A helical minibinder against a Hymenobacter YARHG domain protein

The starting design is a 77-residue minibinder whose two helices and connecting loop lie against a mostly helical surface of a YARHG domain-containing protein from Hymenobacter. All structures and effects on binding described here come from computation, not from measurement.

Target sequence: MRLPLLCLSLCFFTLGSYAQTIFGMDAMPASAFTKWITSTPKAYEGVYHFGESEWESDFALVVNNGMVTAQIRSGGWAKNPERWEKSYRILTYVKIVGNTFYSKETEGEFVTFLDEGKKAYGLRVKKSWSGSAVKRQAELGERYGQITDYYSGKYPQTSYQVLKPTELSQYSKEELALMRNEVFARYGYAFSKNEKLRLYFKKQEWYQVEKVSLDLVLTPIEKKNMVTLQVAEAQAALPK

Starting binder sequence: SNKEIIEFLEKILEIVEKILDKIAPKVMPKINKALEKDDDPDDINDVISDKTIKILRVLLKRIEILEKELEEIKKKQ

Backbone model:
């Protein structure tokens, strides 16, 4: 009798936690969240998962060398042919003050909460971009990954670090051009007029061609790095 | 002294950043136009002078020398 009652109590408690995780995290009362306080904005850097199913998105928050960038990666079904196409959206005028996230498009608060009984870290935003969020309700994104693991390729730092020009002298002109073009490849640039690069990137497991307007989706860090890399390429081409 | 090297390094880094900030509005539109045409945005020589590129090379070499000097001072501490 005692063992069965303990088993039933544990099952009931576990089931309650599971239901809360699956259906209720966006609808959780404000009292379920504690302010996530840190000594530096760098601590908030990471990849946050928002939404569910075909409406899910990755929110990439980069904090490096005084710059803060926020980019949303999501997807949608193409009309013809039927394929999942990636899409990207940049938040603008991004800054972090205390535990508060600011942008032109939305505001949010960095929080801690319980996810299946374990402490989790997240961002609650006032105005969601996800289709699965209940309208006029704050949406919760849970941090699940580090920025250093998010970007593909040989030179992923080109997307998450403000590159130092002094550190680029170690690279050849060819390596610098690859570093620059790898940023475009991560967004699915086709390289239709550059057979060498097209063949190189087609061999990369992570590479897929997408219809993305890169001028609209490159982050401020990536744009700064494009200038820095092109200057370094020009310097590498100068006579000794 | 250590302080004088750091101050000089900071001044040169500021000059480099100002130069990059000045040329970015010339370079980025060229990159964007090339990308819209599925072209290769790999050449900035027609929007940035060779003189500017050479000045940046000199400044970056100065930074490298100063960083090495600062590192040697730290090893003696």
């Amino acid at each position: 009798m005692r063992l069965p009652l303990l088993c039933l109590s544990l099952c009931f408690f576990t089931l309650g936690s599971y239901a809360q995780t699956i259906f209720g995290m966006d609808a959780m009362p404000a009292s379920a969240f504690t302010k996530w306080i840190t000594s530096t904005p760098k601590a908030y850097e990471g990849v946050y998962h928002f939404g569910e199913s075909e409406w899910e998105s990755d929110f990439a928050l980069v904090v490096n060398n005084g710059m803060v960038t926020a980019q949303i990666r999501s997807g949608g079904w193409a009309k013809n042919p039927e394929r999942w196409e990636k899409s990207y959206r940049i938040l603008t005028y991004v800054k972090i003050v205390g535990n508060t996230f600011y942008s032109k498009e939305t505001e949010g608060e960095f929080v801690t909460f319980l996810d299946e009984g374990k402490k989790a870290y997240g961002l609650r935003v006032k105005k969601s971009w996800s289709g699965s969020a209940v309208k006029r309700q704050a949406e919760l994104g849970e941090r699940y990954g580090q920025i250093t693991d998010y970007y593909s390729g040989k030179y992923p730092q080109t997307s998450y670090q403000v590159l130092k020009p002094t550190e680029l002298s170690q690279y050849s002109k060819e390596e610098l051009a690859l570093m620059r073009n790898e940023v475009f490849a991560r967004y699915g640039y086709a390289f239709s007029k550059n057979e060498k690069l097209r063949l190189y990137f087609k061999k990369q497991e992570w590479y897929q061609v997408e219809k993305v307007s890169l001028d609209l989706v490159l982050t401020p860090i990536e744009k700064k790095n494009m200038v820095t890399l092109q200057v370094a390429e020009a310097q590498a081409a100068l006579p000794k | 002294s250590n302080k004088e090297i750091i101050e000089f390094l900071e001044k040169i880094l500021e000059i480099v950043e100002k130069i990059l900030d000045k040329i970015a509005p010339k370079v980025m539109p060229k990159i964007n136009k090339a990308l819209e045409k599925d072209d290769d945005p790999d050449d900035i020589n027609d929007v940035i002078s060779d003189k500017t590129i050479k000045i940046l090379r000199v400044l970056l070499k100065r930074i490298e020398i100063l960083e090495k000097e600062l590192e040697e001072i730290k090893k003696k501490q």

On the binder's first helix, Glu17 and Asp21 form salt bridges with target Lys224, while Ile23, Ala24, Val27 and Met28 gather around target Val227. Farther along, Leu35 rests against the target's Phe184, Tyr189 and Leu214. The binder's loop hydrogen-bonds to target Arg180, Tyr189 and Asn194, and its second helix covers the target's surface from Val231 to Leu238. Each round mutates the best design so far, called the template.

The first round changes binder aspartate 39 to tryptophan and aspartate 40 to asparagine, and the variant ranks far lower. In the template, the backbone of Asp39 hydrogen-bonds to target Tyr189, and Asp40 bonds to target Asn194. The variant cannot be placed reliably, so its contacts are unknown. Added bulk or lost negative charge may upset the loop, and the starting design remains the template.

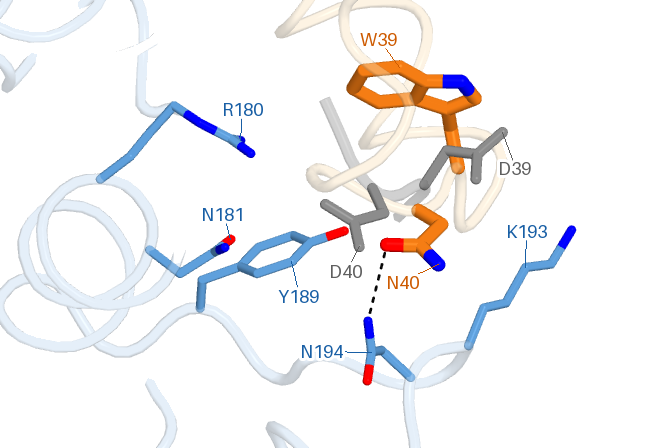
Aspartate 39 to tryptophan and aspartate 40 to asparagine near target Tyr189, Lys193 and Asn194, with old side chains gray, new ones orange and target residues blue. The close-ups each come from a single predicted structure, whose polar contacts are dashed; some don't hold up in repeat predictions, and the text doesn't count them.

Next, leucine 35 goes to isoleucine and arginine 57 to asparagine. Predicted affinity decreases sharply, and both are discarded. Ile35 touches the same target residues as the leucine did. Asn57 gives up the arginine's hydrogen bonds to the target backbone at Gln235, Leu238 and Pro239, and lies against Val231 and Gln235. The binder shifts, drawing Ala24 and Met28 away from target Val227. Either the altered branching at 35 or the shorter reach at 57 could be responsible.

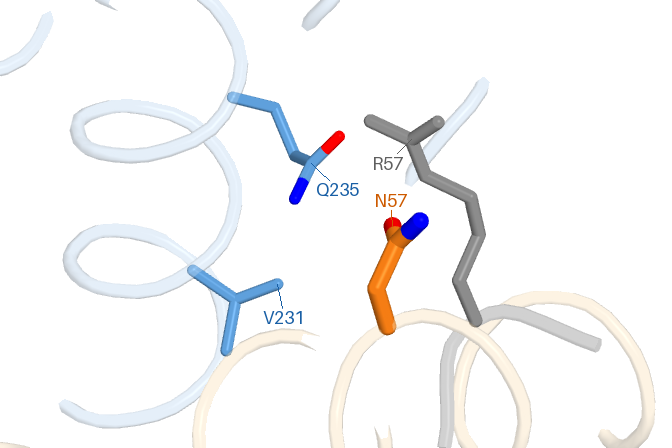
Arginine 57 to asparagine beside target Val231 and Gln235, with the old binder laid onto the new pose.

Mutating aspartate 38 to glycine in the binder's loop increases predicted affinity, and this variant becomes the template. The aspartate only grazes target Tyr189, Ser192 and Lys193, and glycine makes little contact either. Some packing against target Val227 and Gln230 is even lost, so the contacts do not explain the gain. Glycine may let the loop turn with less strain.

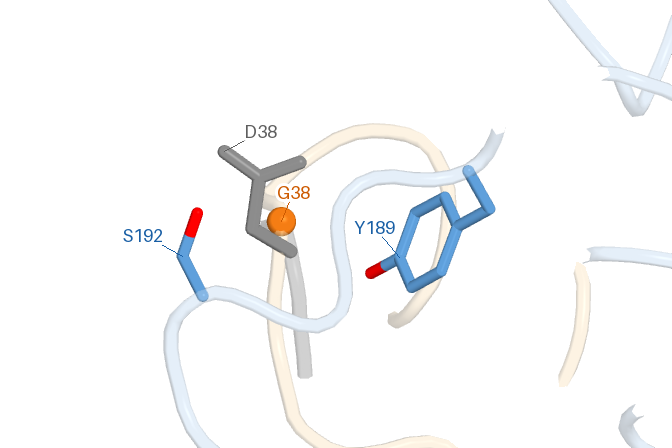
Aspartate 38 to glycine near target Tyr189 and Ser192.

Alanine 24 to tryptophan, together with proline 41 to valine, is predicted to destabilize the complex greatly. In the template, Ala24 lies against target Val227, while Pro41 nestles among target Phe184, Tyr189 and Phe191 and bonds through its backbone to Arg180. No dependable pose emerges for the variant, which is dropped. Tryptophan may crowd the helix contact, or valine may lack the rigid ring that suits the aromatic cluster.

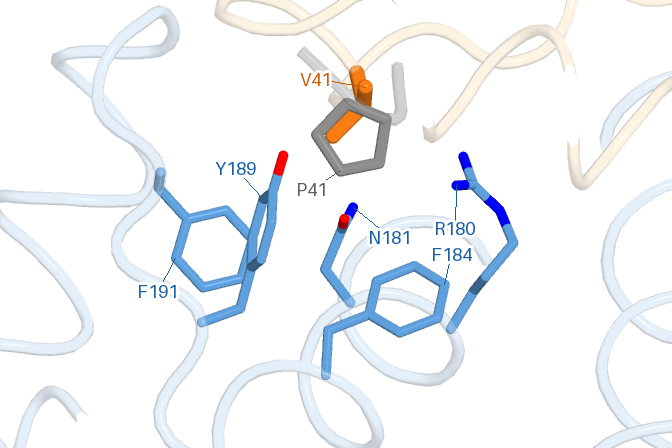
Proline 41 to valine among target Arg180, Phe184, Tyr189 and Phe191, with the variant laid onto the earlier pose.

The fifth round changes isoleucine 31 to valine and asparagine 32 to leucine, and the design ranks higher. Both first-helix mutations join the template. Val31 largely withdraws from target Phe184, while Leu32 keeps the asparagine's contact with target Asp215. Elsewhere, binder Met28 reaches target Met226, and Asp21 regains its salt bridge to Lys224. Leucine favors a helix more than asparagine does and offers a nonpolar surface, which may seat the helix better, although neither mutation is tested alone.

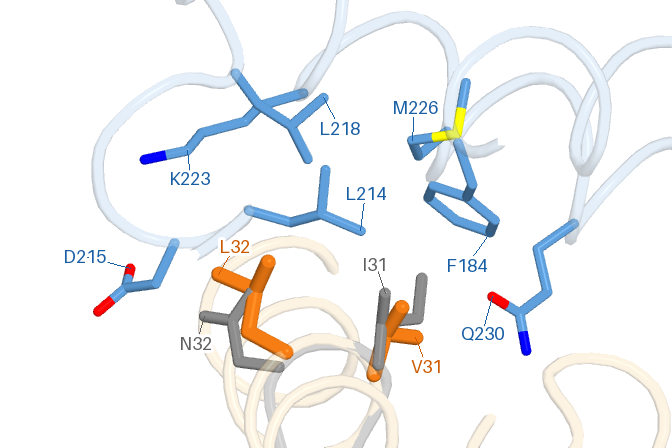
Isoleucine 31 to valine and asparagine 32 to leucine near target Phe184, Leu214, Asp215 and Gln230.

With glutamate 17 changed to glutamine and lysine 37 to alanine, predicted affinity decreases steeply. Position 37 hardly meets target Lys193 in either form. Gln17, however, offers target Lys224 only a hydrogen bond in place of a salt bridge, and the bridge from binder Asp21 disappears too, along with packing by Leu20 and Ile23. Weaker charge pairing is a plausible cause, though an effect of Ala37 cannot be excluded. The template stands.

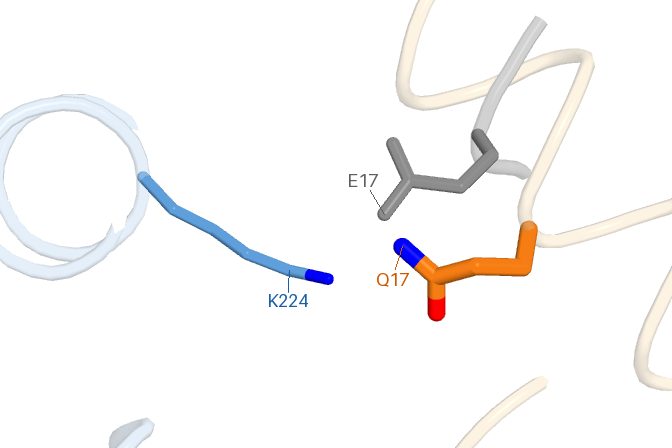
Glutamate 17 to glutamine facing target Lys224, with the old binder laid onto the new pose.

The seventh round pairs leucine 35 to serine with aspartate 42 to methionine, and it ranks far below the template. Ser35 hydrogen-bonds to target Asn181 and still meets Phe184, but no longer reaches Tyr189 or Leu214. Met42 trades the aspartate's salt bridge to target Arg180 and hydrogen bond to Asn181 for contact with Gln230. Neighboring loop hydrogen bonds also vanish. The pair removes both nonpolar packing and a matched charge, either of which could account for the loss, and it is not kept.

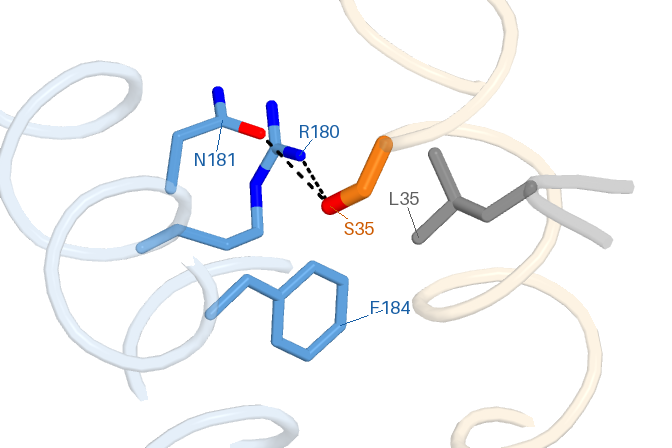
Leucine 35 to serine near target Arg180, Asn181 and Phe184, with the old binder laid onto the new pose.

Arginine 57 to glutamate, on the second helix, leaves predicted affinity about the same and is not adopted. The arginine's contacts with target Leu238 and Pro239 give way to a salt bridge with Lys240, which may compensate for them. Arginine is thus dispensable here. That casts suspicion on Ile35 in the second round, although asparagine at 57 need not behave like glutamate.

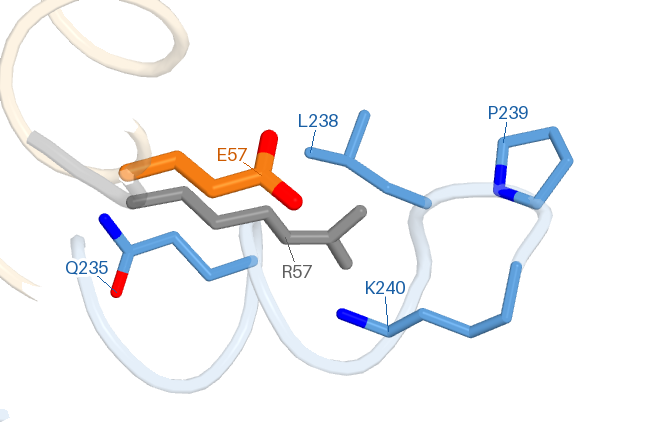
Arginine 57 to glutamate beside target Gln235, Leu238, Pro239 and Lys240.

Changing proline 29 to alanine and asparagine 45 to proline is predicted to stabilize the complex, and both mutations are carried forward. Neither position touches the target consistently, before or after, so contacts offer no explanation. The effect may lie within the binder: alanine replaces a helix-disrupting proline in the first helix, and the new proline may stiffen the loop. Their separate contributions are unknown.

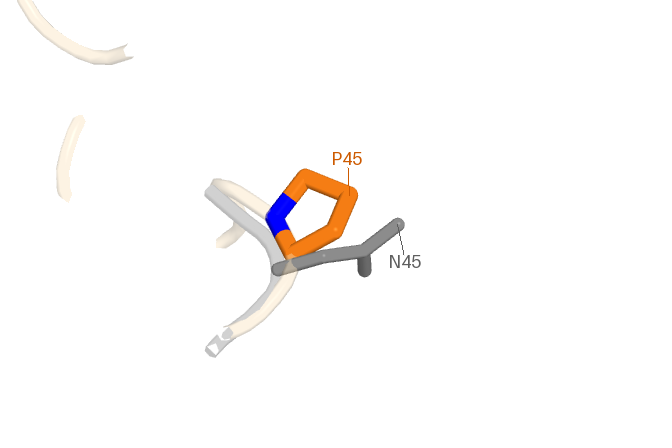
Asparagine 45 to proline, with no target residue close enough to be drawn.

In the tenth round, glutamine 77 to asparagine ranks level with the template, which stays unchanged. This residue ends the binder chain, and neither amide has a lasting contact with the target.

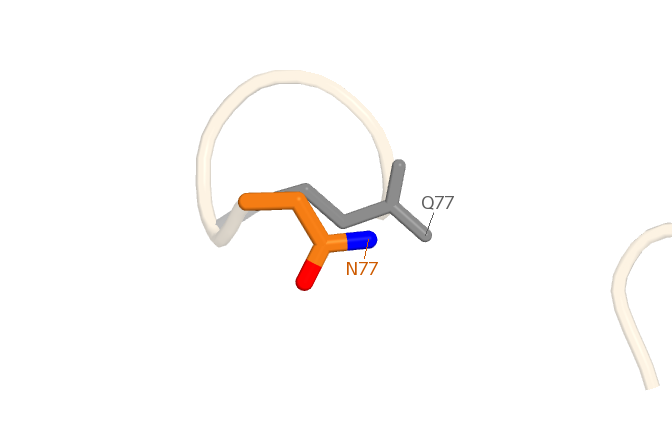
Glutamine 77 to asparagine, with no target residue near enough to appear.

Glutamate 36 to aspartate combined with proline 41 to threonine ranks far lower and is set aside. Asp36 brushes target Ser213 and Leu214, where the glutamate had no regular partner. Thr41 retains the proline's aromatic neighbors and its backbone bond to target Arg180, and adds a hydrogen bond to Asn181. Yet the binder moves, so that Leu20 leaves target Val231, and Ile23 and Val27 leave Val227. A local hydrogen bond can evidently accompany a poorer overall fit.

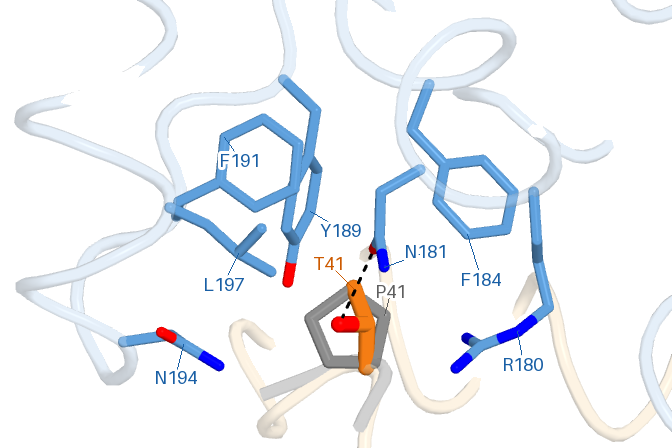
Proline 41 to threonine among target Arg180, Asn181, Phe184, Tyr189 and Phe191.

Glutamate 36 to aspartate on its own has little effect on predicted affinity, and the template keeps its glutamate. The shorter side chain merely skims target Ser213. This points to Thr41, alone or in combination with Asp36, as the source of the preceding loss, perhaps because proline's ring holds the loop in a shape that positions the first helix.

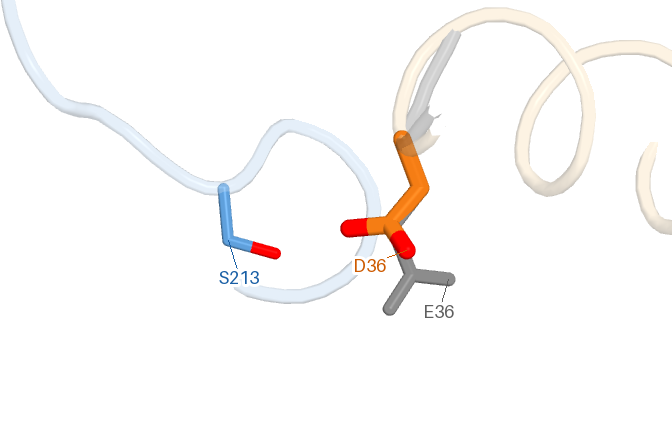
Glutamate 36 to aspartate next to target Ser213.

The next round changes alanine 34 to glycine and leucine 56 to valine, with essentially no change in rank. Position 34 stays at the fringe of target Tyr189, while Val56 loses most of the leucine's contact with target Val231. That contact appears to contribute little. Neither mutation is retained.

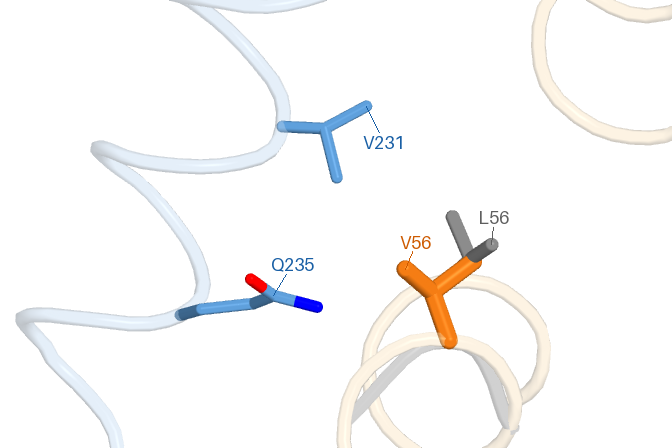
Leucine 56 to valine near target Val231 and Gln235.

Isoleucine 65 to alanine is predicted neither to stabilize nor to destabilize the complex appreciably. This second-helix position has no persistent target contact with either side chain, and the template is left as it is.

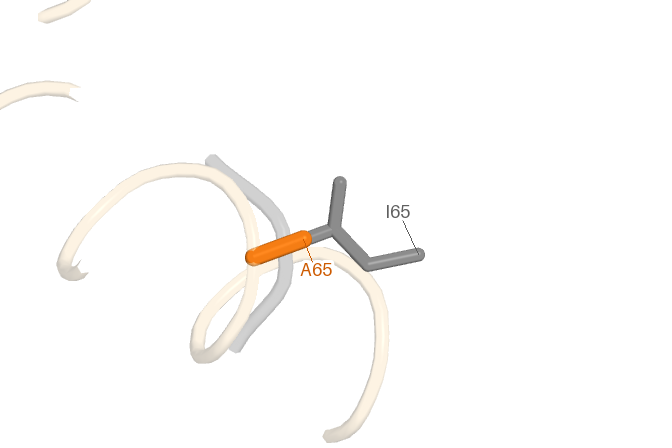
Isoleucine 65 to alanine, with no target residue within drawing range.

When leucine 32 goes to phenylalanine and glutamate 67 to leucine, the design ranks about the same, and neither mutation is taken up. Phe32 keeps the leucine's contacts with target Leu214 and Asp215 and extends to Leu218 and Lys223, but binder Met28 loses touch with Lys223. The larger ring may simply redistribute the packing. Leu67 gives up only a faint contact with target Thr166.

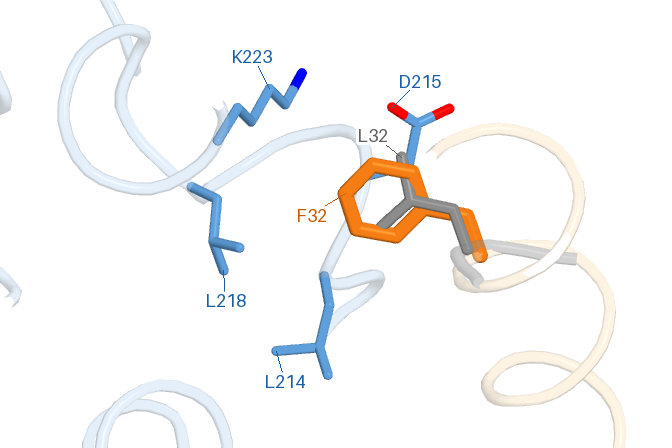
Leucine 32 to phenylalanine against target Leu214, Asp215, Leu218 and Lys223.

The best design overall is the template from the ninth round, which ranks far higher than the start. It carries proline 29 to alanine, isoleucine 31 to valine, asparagine 32 to leucine, aspartate 38 to glycine and asparagine 45 to proline, and its interface is predicted with confidence.

Final binder sequence: SNKEIIEFLEKILEIVEKILDKIAPKVMAKVLKALEKGDDPDDIPDVISDKTIKILRVLLKRIEILEKELEEIKKKQ

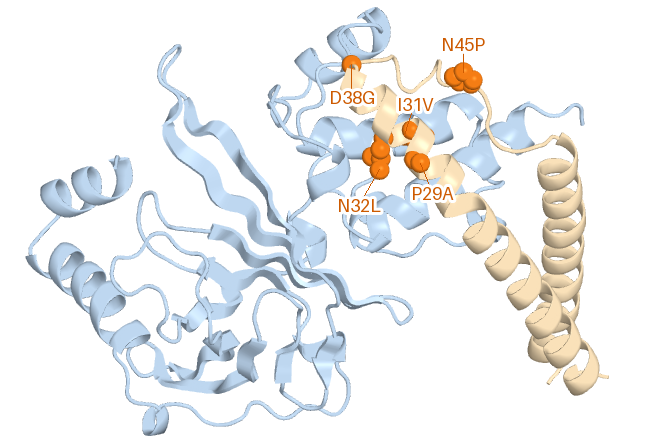
The whole final complex, with the target pale blue, the binder pale orange and the side chains that differ from the start as orange spheres.

Against this target, the predictions favor a binder that presents Leu35 and Pro41 to the aromatic patch around target Phe184 and Tyr189. Acidic residues flank that contact: binder Asp39, Asp40 and Asp42 meet target Lys193, Asn194 and Arg180, while Glu17 and Asp21 pair with target Lys224. Nonpolar side chains at binder positions 20, 23, 24, 27, 28 and 53 cover the target helix around Val227 and Val231, and position 32 accepts leucine or phenylalanine. Backbone preferences also seem to count, given the gains with Gly38 and with Ala29 and Pro45 together, whereas positions 34, 36, 56, 65, 67 and 77 tolerate the changes tried, and 57 accepts either charge. Although the large losses all come from paired mutations, the predictions argue against replacing Leu35 or Pro41, neutralizing the interface acids, or putting a bulky residue at 24 or 39.